# A minibinder on the helices of FliJ

The surface that this binder covers lies along two helices of FliJ, a flagellar protein from Betaproteobacteria, and the loop that joins them. Leucines, a methionine and a phenylalanine give it a nonpolar middle, bordered by arginines, asparagines and glutamine. The binder has 92 residues, with two helices and three strands. All structures and binding outcomes described here are predicted by computation, and none has been measured in an experiment.

Target sequence: MSTPQAVQRLELMLRLRQSDVDKQETVVRDKHQLTQRYQKNISRMESLCQHLGASAVPHPALAINAGAFKHSLLNLISLQKQDLALGDADLAVARKDLLAAVSRREVMDKLGAAERMALQMQRERALQKQSDETATQAYLRRRADA

Starting binder: MSAADTTQAKIDRVFELLEQMQAIGRRAARRLGLEPNQPLPIDDVDDGSVPVLYEAPPAPDEPEGPAGSFEIEDPDDRARVRELFARLRAVA

Predicted structure:
């Protein structure tokens, strides 16, 4: 049996599901921005490594430390590539969670629509039944007067 | 502190120190009439200058590095560049 209270409960649940979707969209956006930052840092450091051998140098001590610096850059690139791989995996999980939240929202939307339709049909049947009873009473009254 | 946060802090500090060293190197190169070296791809530089990495030639008993260098004439600038490079090594 569909009731206005049942419809109201499903509408509240729909709002909660929409809030879950909105939160998960923010999570996905934040994780995507993080992976973009990692990729930008990797690209910047890789470009720097490519230029180290072509640059003129102002001082002998800098040339010695530039070789050590290049090795340290390669280590940072490796570490950030590990961060990117973990971030990409984390983003994939977050996207899956977003799809699950969207699916739960769609289920609730369909349940709410079905409950509203059932309530409307119940109201239409009740009005038809009342209309039929009124016509029956009018028919019976005319016969009795007769 | 996560390992990713530590790595990011190191990367930020590296580029911050490089910007300071490049400013000194650009000034020194201009005083000698030299064109800046090939630019570094530092996307966040907004002053219109071309970033330049400066490095010293190898010591006599080390492997050959890239050719081409000049010495910074101002002793205060040399000391500052040495200090900045020491900090850069400590980060990386």
């Amino acid at each position: 049996m569909s009731t206005p209270q049942a419809v109201q409960r499903l509408e509240l649940m729909l709002r909660l599901r929409q809030s879950d979707v909105d939160k998960q969209e923010t999570v996905v956006r934040d994780k995507h921005q993080l992976t973009q930052r990692y990729q930008k840092n990797i690209s910047r450091m890789e470009s720097l490594c490519q230029h180290l051998g072509a640059s003129a140098v102002p001082h002998p001590a800098l040339a010695i430390n530039a070789g050590a610096f290049k090795h340290s850059l390669l280590n940072l690139i490796s570490l950030q590539k590990q961060d990117l791989a973990l971030g990409d995996a984390d983003l994939a999980v977050a996207r899956k969670d977003l799809l699950a939240a969207v699916s739960r929202r769609e289920v609730m939307d369909k349940l709410g629509a079905a409950e509203r339709m059932a309530l409307q049909m119940q109201r239409e049947r009740a009005l038809q039944k009342q209309s039929d009873e009124t016509a029956t009473q009018a028919y019976l009254r005319r016969r009795a007067d007769a | 502190m996560s390992a990713a946060d530590t790595t990011q802090a190191k990367i930020d500090r590296v580029f911050e120190l490089l910007e300071q060293m490049q400013a000194i190197g650009r000034r020194a190169a201009r005083r000698l009439g030299l064109e800046p070296n090939q630019p570094l791809p530092i996307d966040d530089v907004d002053d219109g200058s071309v970033p330049v990495l400066y490095e010293a030639p190898p010591a006599p008993d080390e492997p050959e590095g890239p050719a081409g260098s000049f010495e910074i004439e101002d002793p205060d600038d040399r000391a500052r560049v040495r200090e900045l490079f020491a900090r850069l090594r400590a980060v990386a």

At the start, the binder's first helix lays Gln8, Lys10, Ile11, Val14, Phe15 and Leu18 across the two target helices. Its second helix brings Phe85, Leu88 and Arg89 to the region of target Asn65 and Phe69. Each round alters the template, meaning the best design so far, and is judged against it.

## 1. T7F and E71G

With T7F in the first helix and E71G in the third strand, the design ranks worse. Binder Thr7 only grazes target Leu76, Leu79, Gln80 and Asp83, and Glu71 has no lasting partner on the target. The variant cannot be placed reliably, so crowding by the ring and loosening of the strand by glycine both remain conjectures.

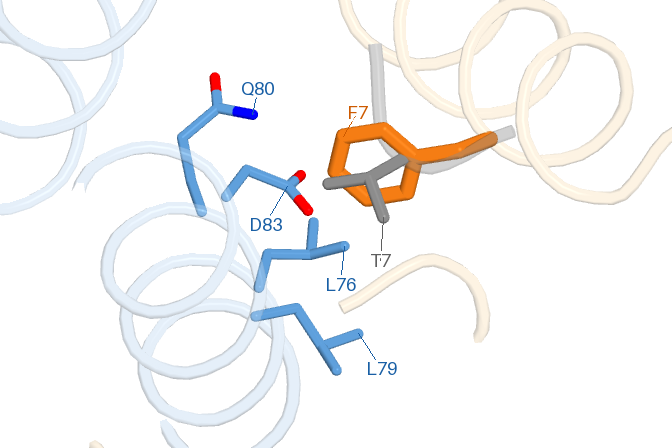
T7F, with the variant laid onto the earlier pose, showing the old side chain in gray, the new one in orange and target Leu76, Leu79, Gln80 and Asp83 in blue. In every panel, a dashed line is a polar contact in that particular model; the text goes by what most predictions agree on, which may be fewer bonds.

## 2. F15V

F15V, in the first helix, lowers computed binding. The binder's Phe15 rests against target Arg44, Met45 and Leu48, whereas the valine variant has no dependable position. A short, branched side chain probably cannot span the patch that the ring covers.

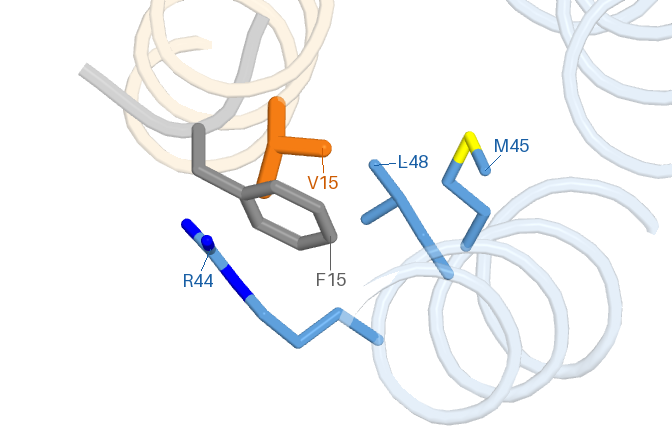
F15V beside target Arg44, Met45 and Leu48.

## 3. T7A and F70S

The modelled interaction gets weaker with T7A and F70S. The first change trims a marginal contact, and the second removes a third-strand ring that lies on target Pro58. Lost nonpolar surface is a plausible cause, but the variant's placement is uncertain and the changes cannot be separated.

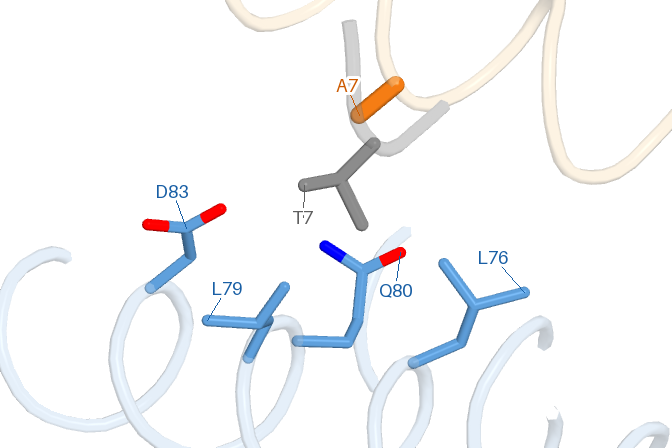
T7A beside target Leu76, Leu79, Gln80 and Asp83.

## 4. Q8M and F15M

Together, Q8M and F15M rank worse. Binder Gln8 touches target Arg37 and hydrogen-bonds to Asn41, a bond that methionine is poorly equipped to make. At position 15, a flexible chain replaces a rigid ring. Either loss could matter, and no trustworthy model of the complex emerges.

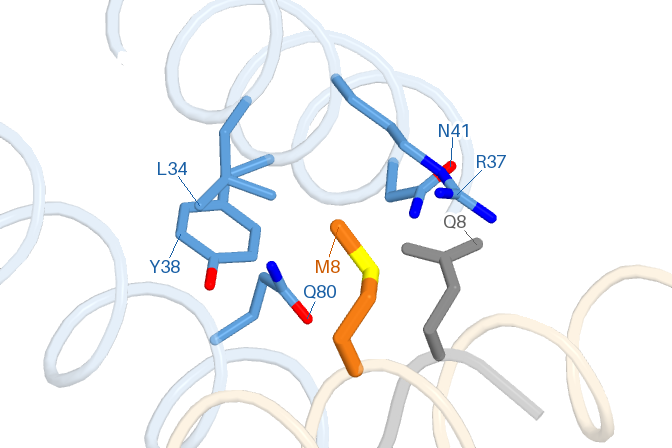
Q8M among target Leu34, Arg37, Tyr38, Asn41 and Gln80.

## 5. R89L

R89L, in the second helix, raises computed binding. Binder Arg89 lies against target Asn65 and hydrogen-bonds to it, while leucine settles on Ala68 and Phe69. The binder shifts, and its Phe85 also reaches target Phe69. A nonpolar cluster around that ring appears to be worth more than the lost bond. This variant becomes the template.

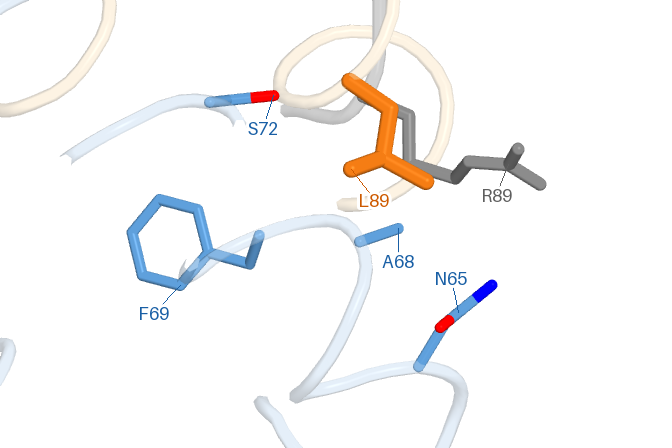
R89L with target Asn65, Ala68, Phe69 and Ser72.

## 6. Q8Y

Q8Y weakens the modelled interaction. In the current template, binder Gln8 hydrogen-bonds to target Asn41 and Gln80, bridging the two helices. Tyrosine trades both bonds for contact with Arg37 and Tyr38, and the binder moves. The bulky ring seems not to fit well enough to repay that loss.

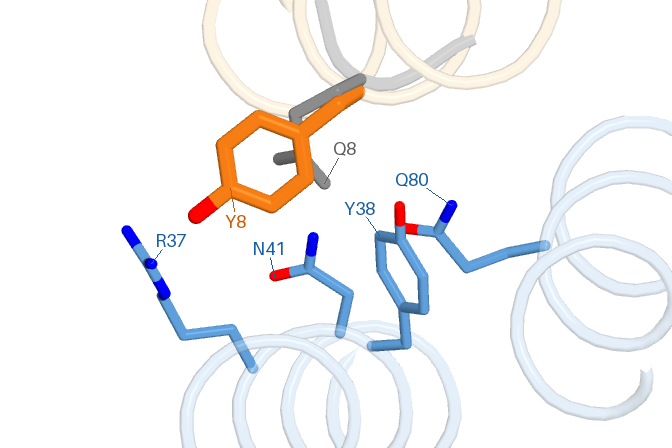
Q8Y with target Arg37, Tyr38, Asn41 and Gln80.

## 7. Q8D and I42L

Computed binding goes down when Q8D is paired with I42L in the first strand. In a shifted pose, binder Asp8 keeps the hydrogen bond to target Gln80 and meets Tyr38, but lacks the bond to Asn41. Neither residue at position 42 holds a contact, so suspicion falls on the short, charged aspartate, although it is not tested alone.

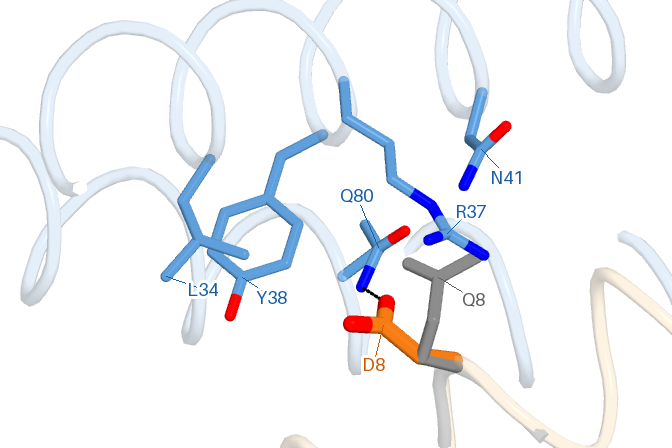
Q8D among target Leu34, Arg37, Tyr38, Asn41 and Gln80.

## 8. I11M, Q22S and A67H

The combination of I11M, Q22S and A67H ranks worse. Binder Met11 keeps isoleucine's partners, target Asn41, Met45, Leu76 and Gln80, and adds Ile77. However, the binder shifts: its Gln8 loses the bond to Gln80, its Leu18 moves from Phe69 to Leu48, and its Phe85 leaves Phe69. Positions 22 and 67 have no stable target contact, which suggests that the longer side chain at 11 unsettles the fit.

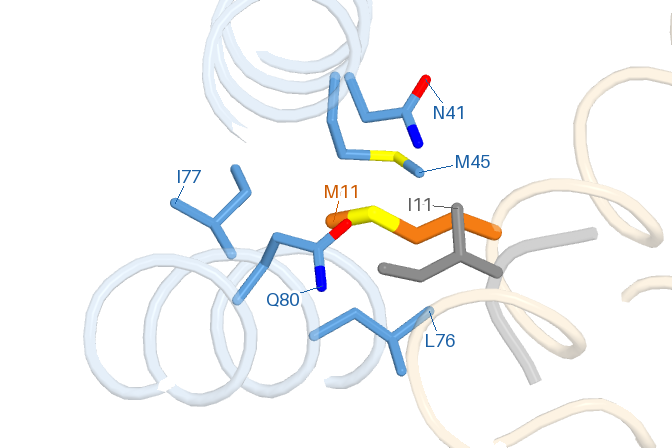
I11M with target Asn41, Met45, Leu76, Ile77 and Gln80.

## 9. D46L, L53A and L88K

With D46L, L53A and L88K, the modelled interaction gets far weaker. In the template, loop residue Asp46 forms a salt bridge with target Lys40, second-strand Leu53 meets His51, and Leu88 lies on Phe69. The variant has no reliable pose. A charge in the nonpolar cluster could be costly, but so could either other loss.

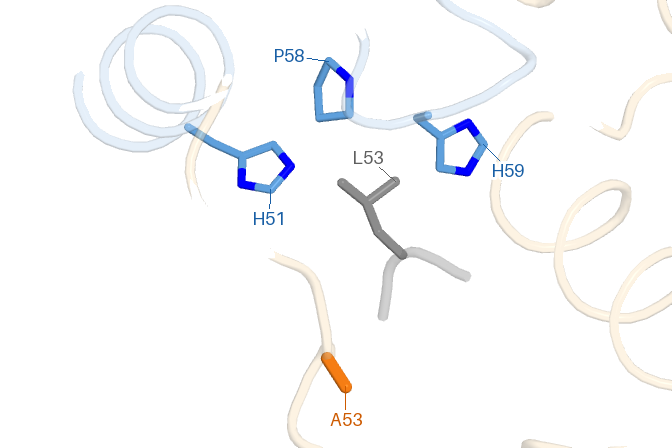
L53A, with the variant laid onto the earlier pose, near target His51, Pro58 and His59.

## 10. V14T and D44V

With V14T and the loop change D44V, the modelled interaction gets stronger. Binder Asp44 has no steady partner, whereas valine covers target Ala61 and Leu62. Binder Val14 rests on Phe69, but threonine only skims Phe69, Leu73 and Leu76. As the pose adjusts, binder Leu18 gains target Leu48 and binder Leu40 gains Leu52. Broader nonpolar contact may explain the gain, and both changes are carried forward.

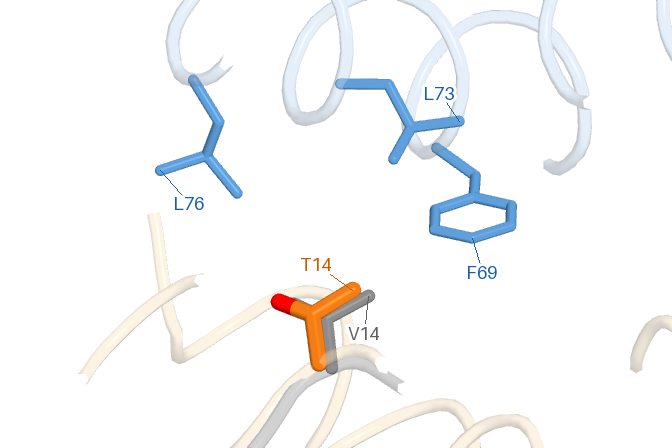
V14T facing target Phe69, Leu73 and Leu76.

## 11. Q8L, D43P and P51V

The design carrying Q8L, D43P and P51V ranks better. Binder Leu8 gives up the hydrogen bonds to target Asn41 and Gln80 and lies against Arg37 and Tyr38. In the strands, position 43 keeps its backbone bond to Asn65 and position 51 its contact with Leu62. Elsewhere, binder Val45 reaches Ile64, Leu53 reaches Ala56 and Ser69 hydrogen-bonds to His59. Proline may steady the backbone, though no change earns separate credit. All three enter the template.

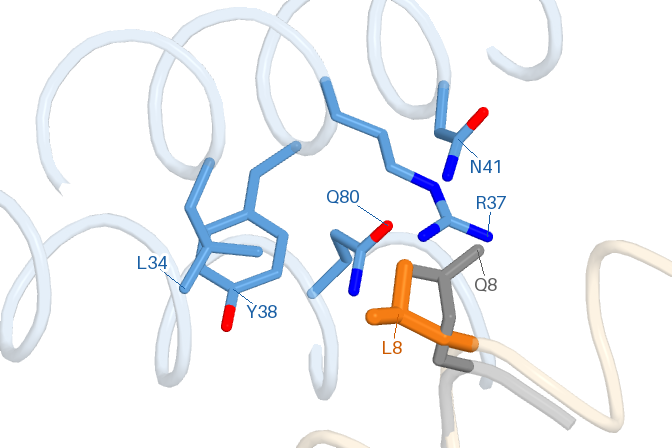
Q8L among target Leu34, Arg37, Tyr38, Asn41 and Gln80.

## 12. P43I and S69T

Computed binding falls steeply with P43I and S69T. Binder Ile43 touches target Leu62 and Asn65, and the backbone bond to Asn65 passes to binder Val44. Thr69 loses the bond to target His59 and merely brushes Pro58. Binder Leu18 also leaves Phe69, Leu40 leaves Leu52, and Glu19 loses its salt bridge with Arg44, so a local rearrangement apparently spreads across the interface.

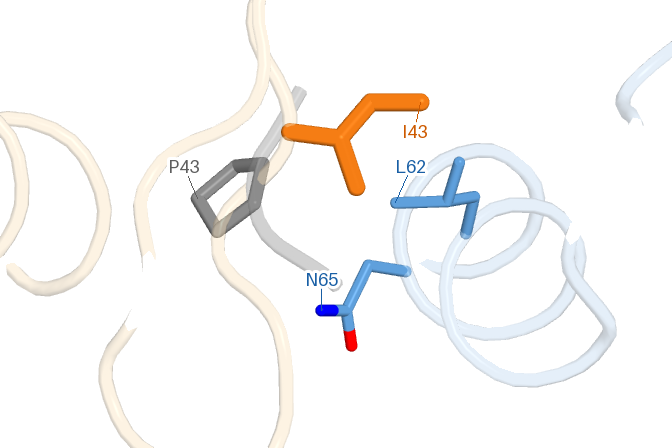
P43I beside target Leu62 and Asn65.

## 13. I42L and V44N

I42L with V44N leaves the ranking about the same, and the template stands. Binder Leu42 retains target Leu62 and Asn65 and adds Ala66, while Asn44 loosens the contact with Ala61. Binder Val45 gains contacts, including a backbone hydrogen bond with Ala61, as Leu53 lets go of Ser55, Ala56 and Leu62. Gains and losses seem to cancel.

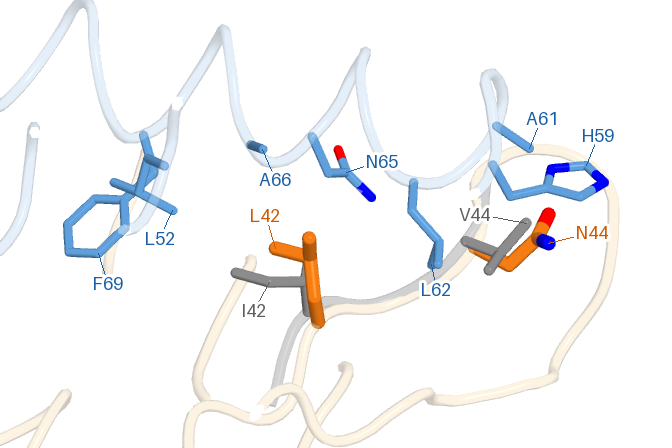
I42L and V44N with target Leu52, His59, Ala61, Leu62, Asn65, Ala66 and Phe69.

## 14. L8E and F15D

The pair L8E and F15D ranks far worse. Both acids find salt bridges, binder Glu8 with target Arg37 and Asp15 with Arg44. Yet position 15 no longer covers Met45, and the binder shifts, drawing its Ala4 from Asp83 and its Thr7 from Leu79 and Gln80. Exposed ion pairs, which compete with water, are probably poor substitutes for nonpolar packing here.

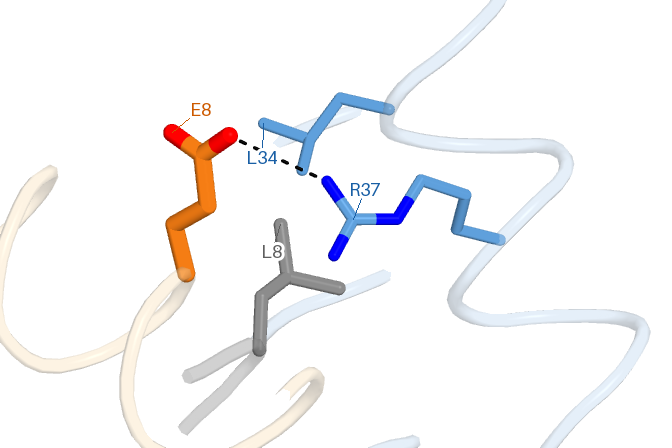
L8E, with the old binder laid onto the new pose, beside target Leu34 and Arg37.

## 15. L8Y, K10V and F15L

L8Y, K10V and F15L make the modelled interaction much weaker. Binder Tyr8 only grazes target Arg37 and Tyr38, Val10 scarcely reaches Leu76, and Leu15 meets Asn41 instead of Arg44 and Met45. Binder Asp12 loses its salt bridge with Arg37. New contacts elsewhere, such as binder Leu40 on Phe69, seem unable to offset a loosened first helix.

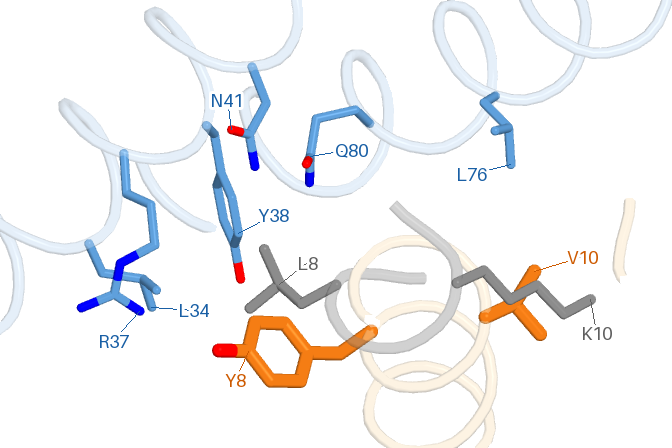
L8Y and K10V with target Leu34, Arg37, Tyr38, Asn41, Leu76 and Gln80.

## 16. V44L

After V44L, computed binding is essentially unchanged. The larger binder side chain extends from target Ala61 to His59 and Leu62, but binder Leu53 loses Ala56 and Leu62, and Ser69 its bond to His59. Contact appears to be redistributed without net benefit, and the template keeps valine.

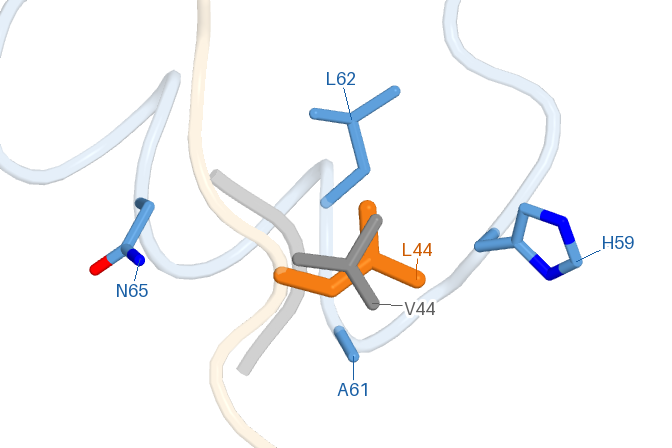
V44L with target His59, Ala61, Leu62 and Asn65.

## 17. K10L and Y54H

The variant with K10L and Y54H ranks about level with the template and is not adopted. Binder Leu10 rests on target Leu76 as lysine does, suggesting that lysine serves here through its hydrocarbon stem. In the second strand, His54 gives up only a faint contact with target His51.

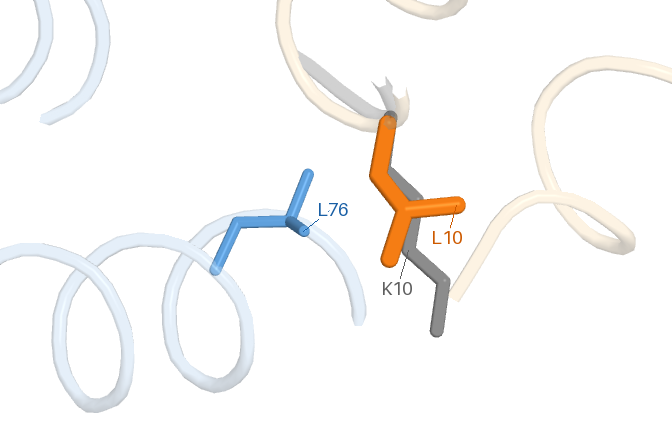
K10L against target Leu76.

## 18. A67I and L88V

Computed binding goes down with A67I and L88V. Binder position 67 stays peripheral, skimming target His51, Ala54 and Ala56 instead of Ser55. Val88 still meets target Phe69, although valine is shorter than leucine and less suited to a helix. Binder Val45 loses Ile64 and Leu53 loses Ser55, but the contacts do not reveal which change is responsible.

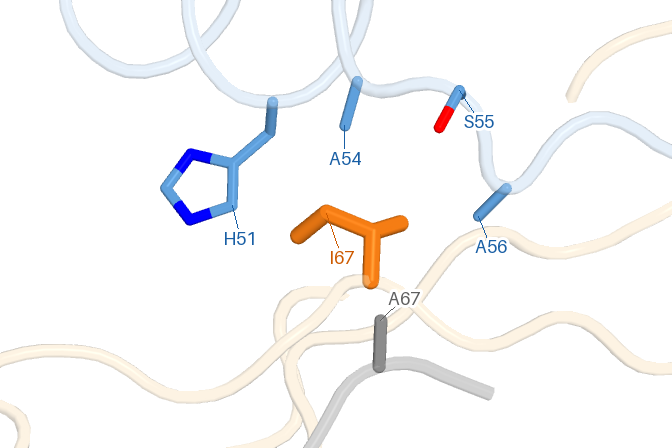
A67I near target His51, Ala54, Ser55 and Ala56.

## 19. L8T

The modelled interaction holds about steady with L8T, and leucine stays in the template. Binder Thr8 keeps target Arg37, loses Tyr38 and hydrogen-bonds to Gln80. At this partly polar site, a hydrogen bond can apparently stand in for some nonpolar contact.

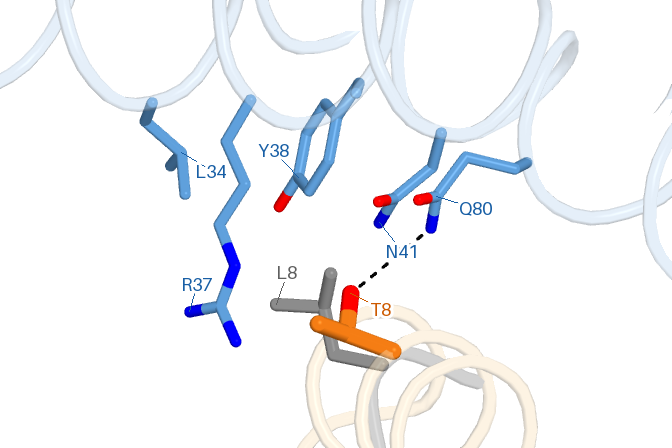
L8T among target Leu34, Arg37, Tyr38, Asn41 and Gln80.

## The final design and what FliJ asks of a binder

The best design is the template from round 11, carrying Q8L, V14T, D43P, D44V, P51V and R89L. It ranks far better than the start, and its interface is predicted with confidence.

Final binder: MSAADTTLAKIDRTFELLEQMQAIGRRAARRLGLEPNQPLPIPVVDDGSVVVLYEAPPAPDEPEGPAGSFEIEDPDDRARVRELFARLLAVA

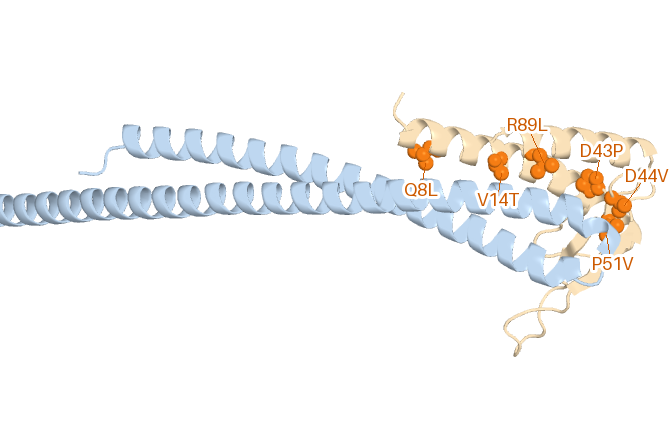
The whole final complex, with the target in pale blue, the binder in pale orange and side chains that differ from the start as orange spheres.

The predictions favor a first helix that bridges both target helices with closely fitted nonpolar side chains: Ile11 against target Met45 and Leu76, Phe15 over Arg44 and Met45, and Leu18 on Leu48 and Phe69. Binder Asp12 and Glu19 pair with the flanking arginines. Position 8 accepts leucine or threonine, and position 10 appears to need enough hydrocarbon to reach target Leu76.

Around target Phe69, they favor a cluster of binder Phe85, Leu88 and Leu89, the last being the only gain traced to a single change. Near the target's loop, the preferred design combines nonpolar strand residues with Pro43 and Ser69, hydrogen-bonded to target Asn65 and His59 respectively, while positions 42 and 44 allow some variation.

The clearest things to avoid are valine at 15 and tyrosine at 8. Combined changes also argue, less directly, against acids at 8 and 15, methionine at 11, lysine or valine at 88, and replacing Pro43 and Ser69 together. In these models, a new contact seems to help only when the surrounding nonpolar fit survives.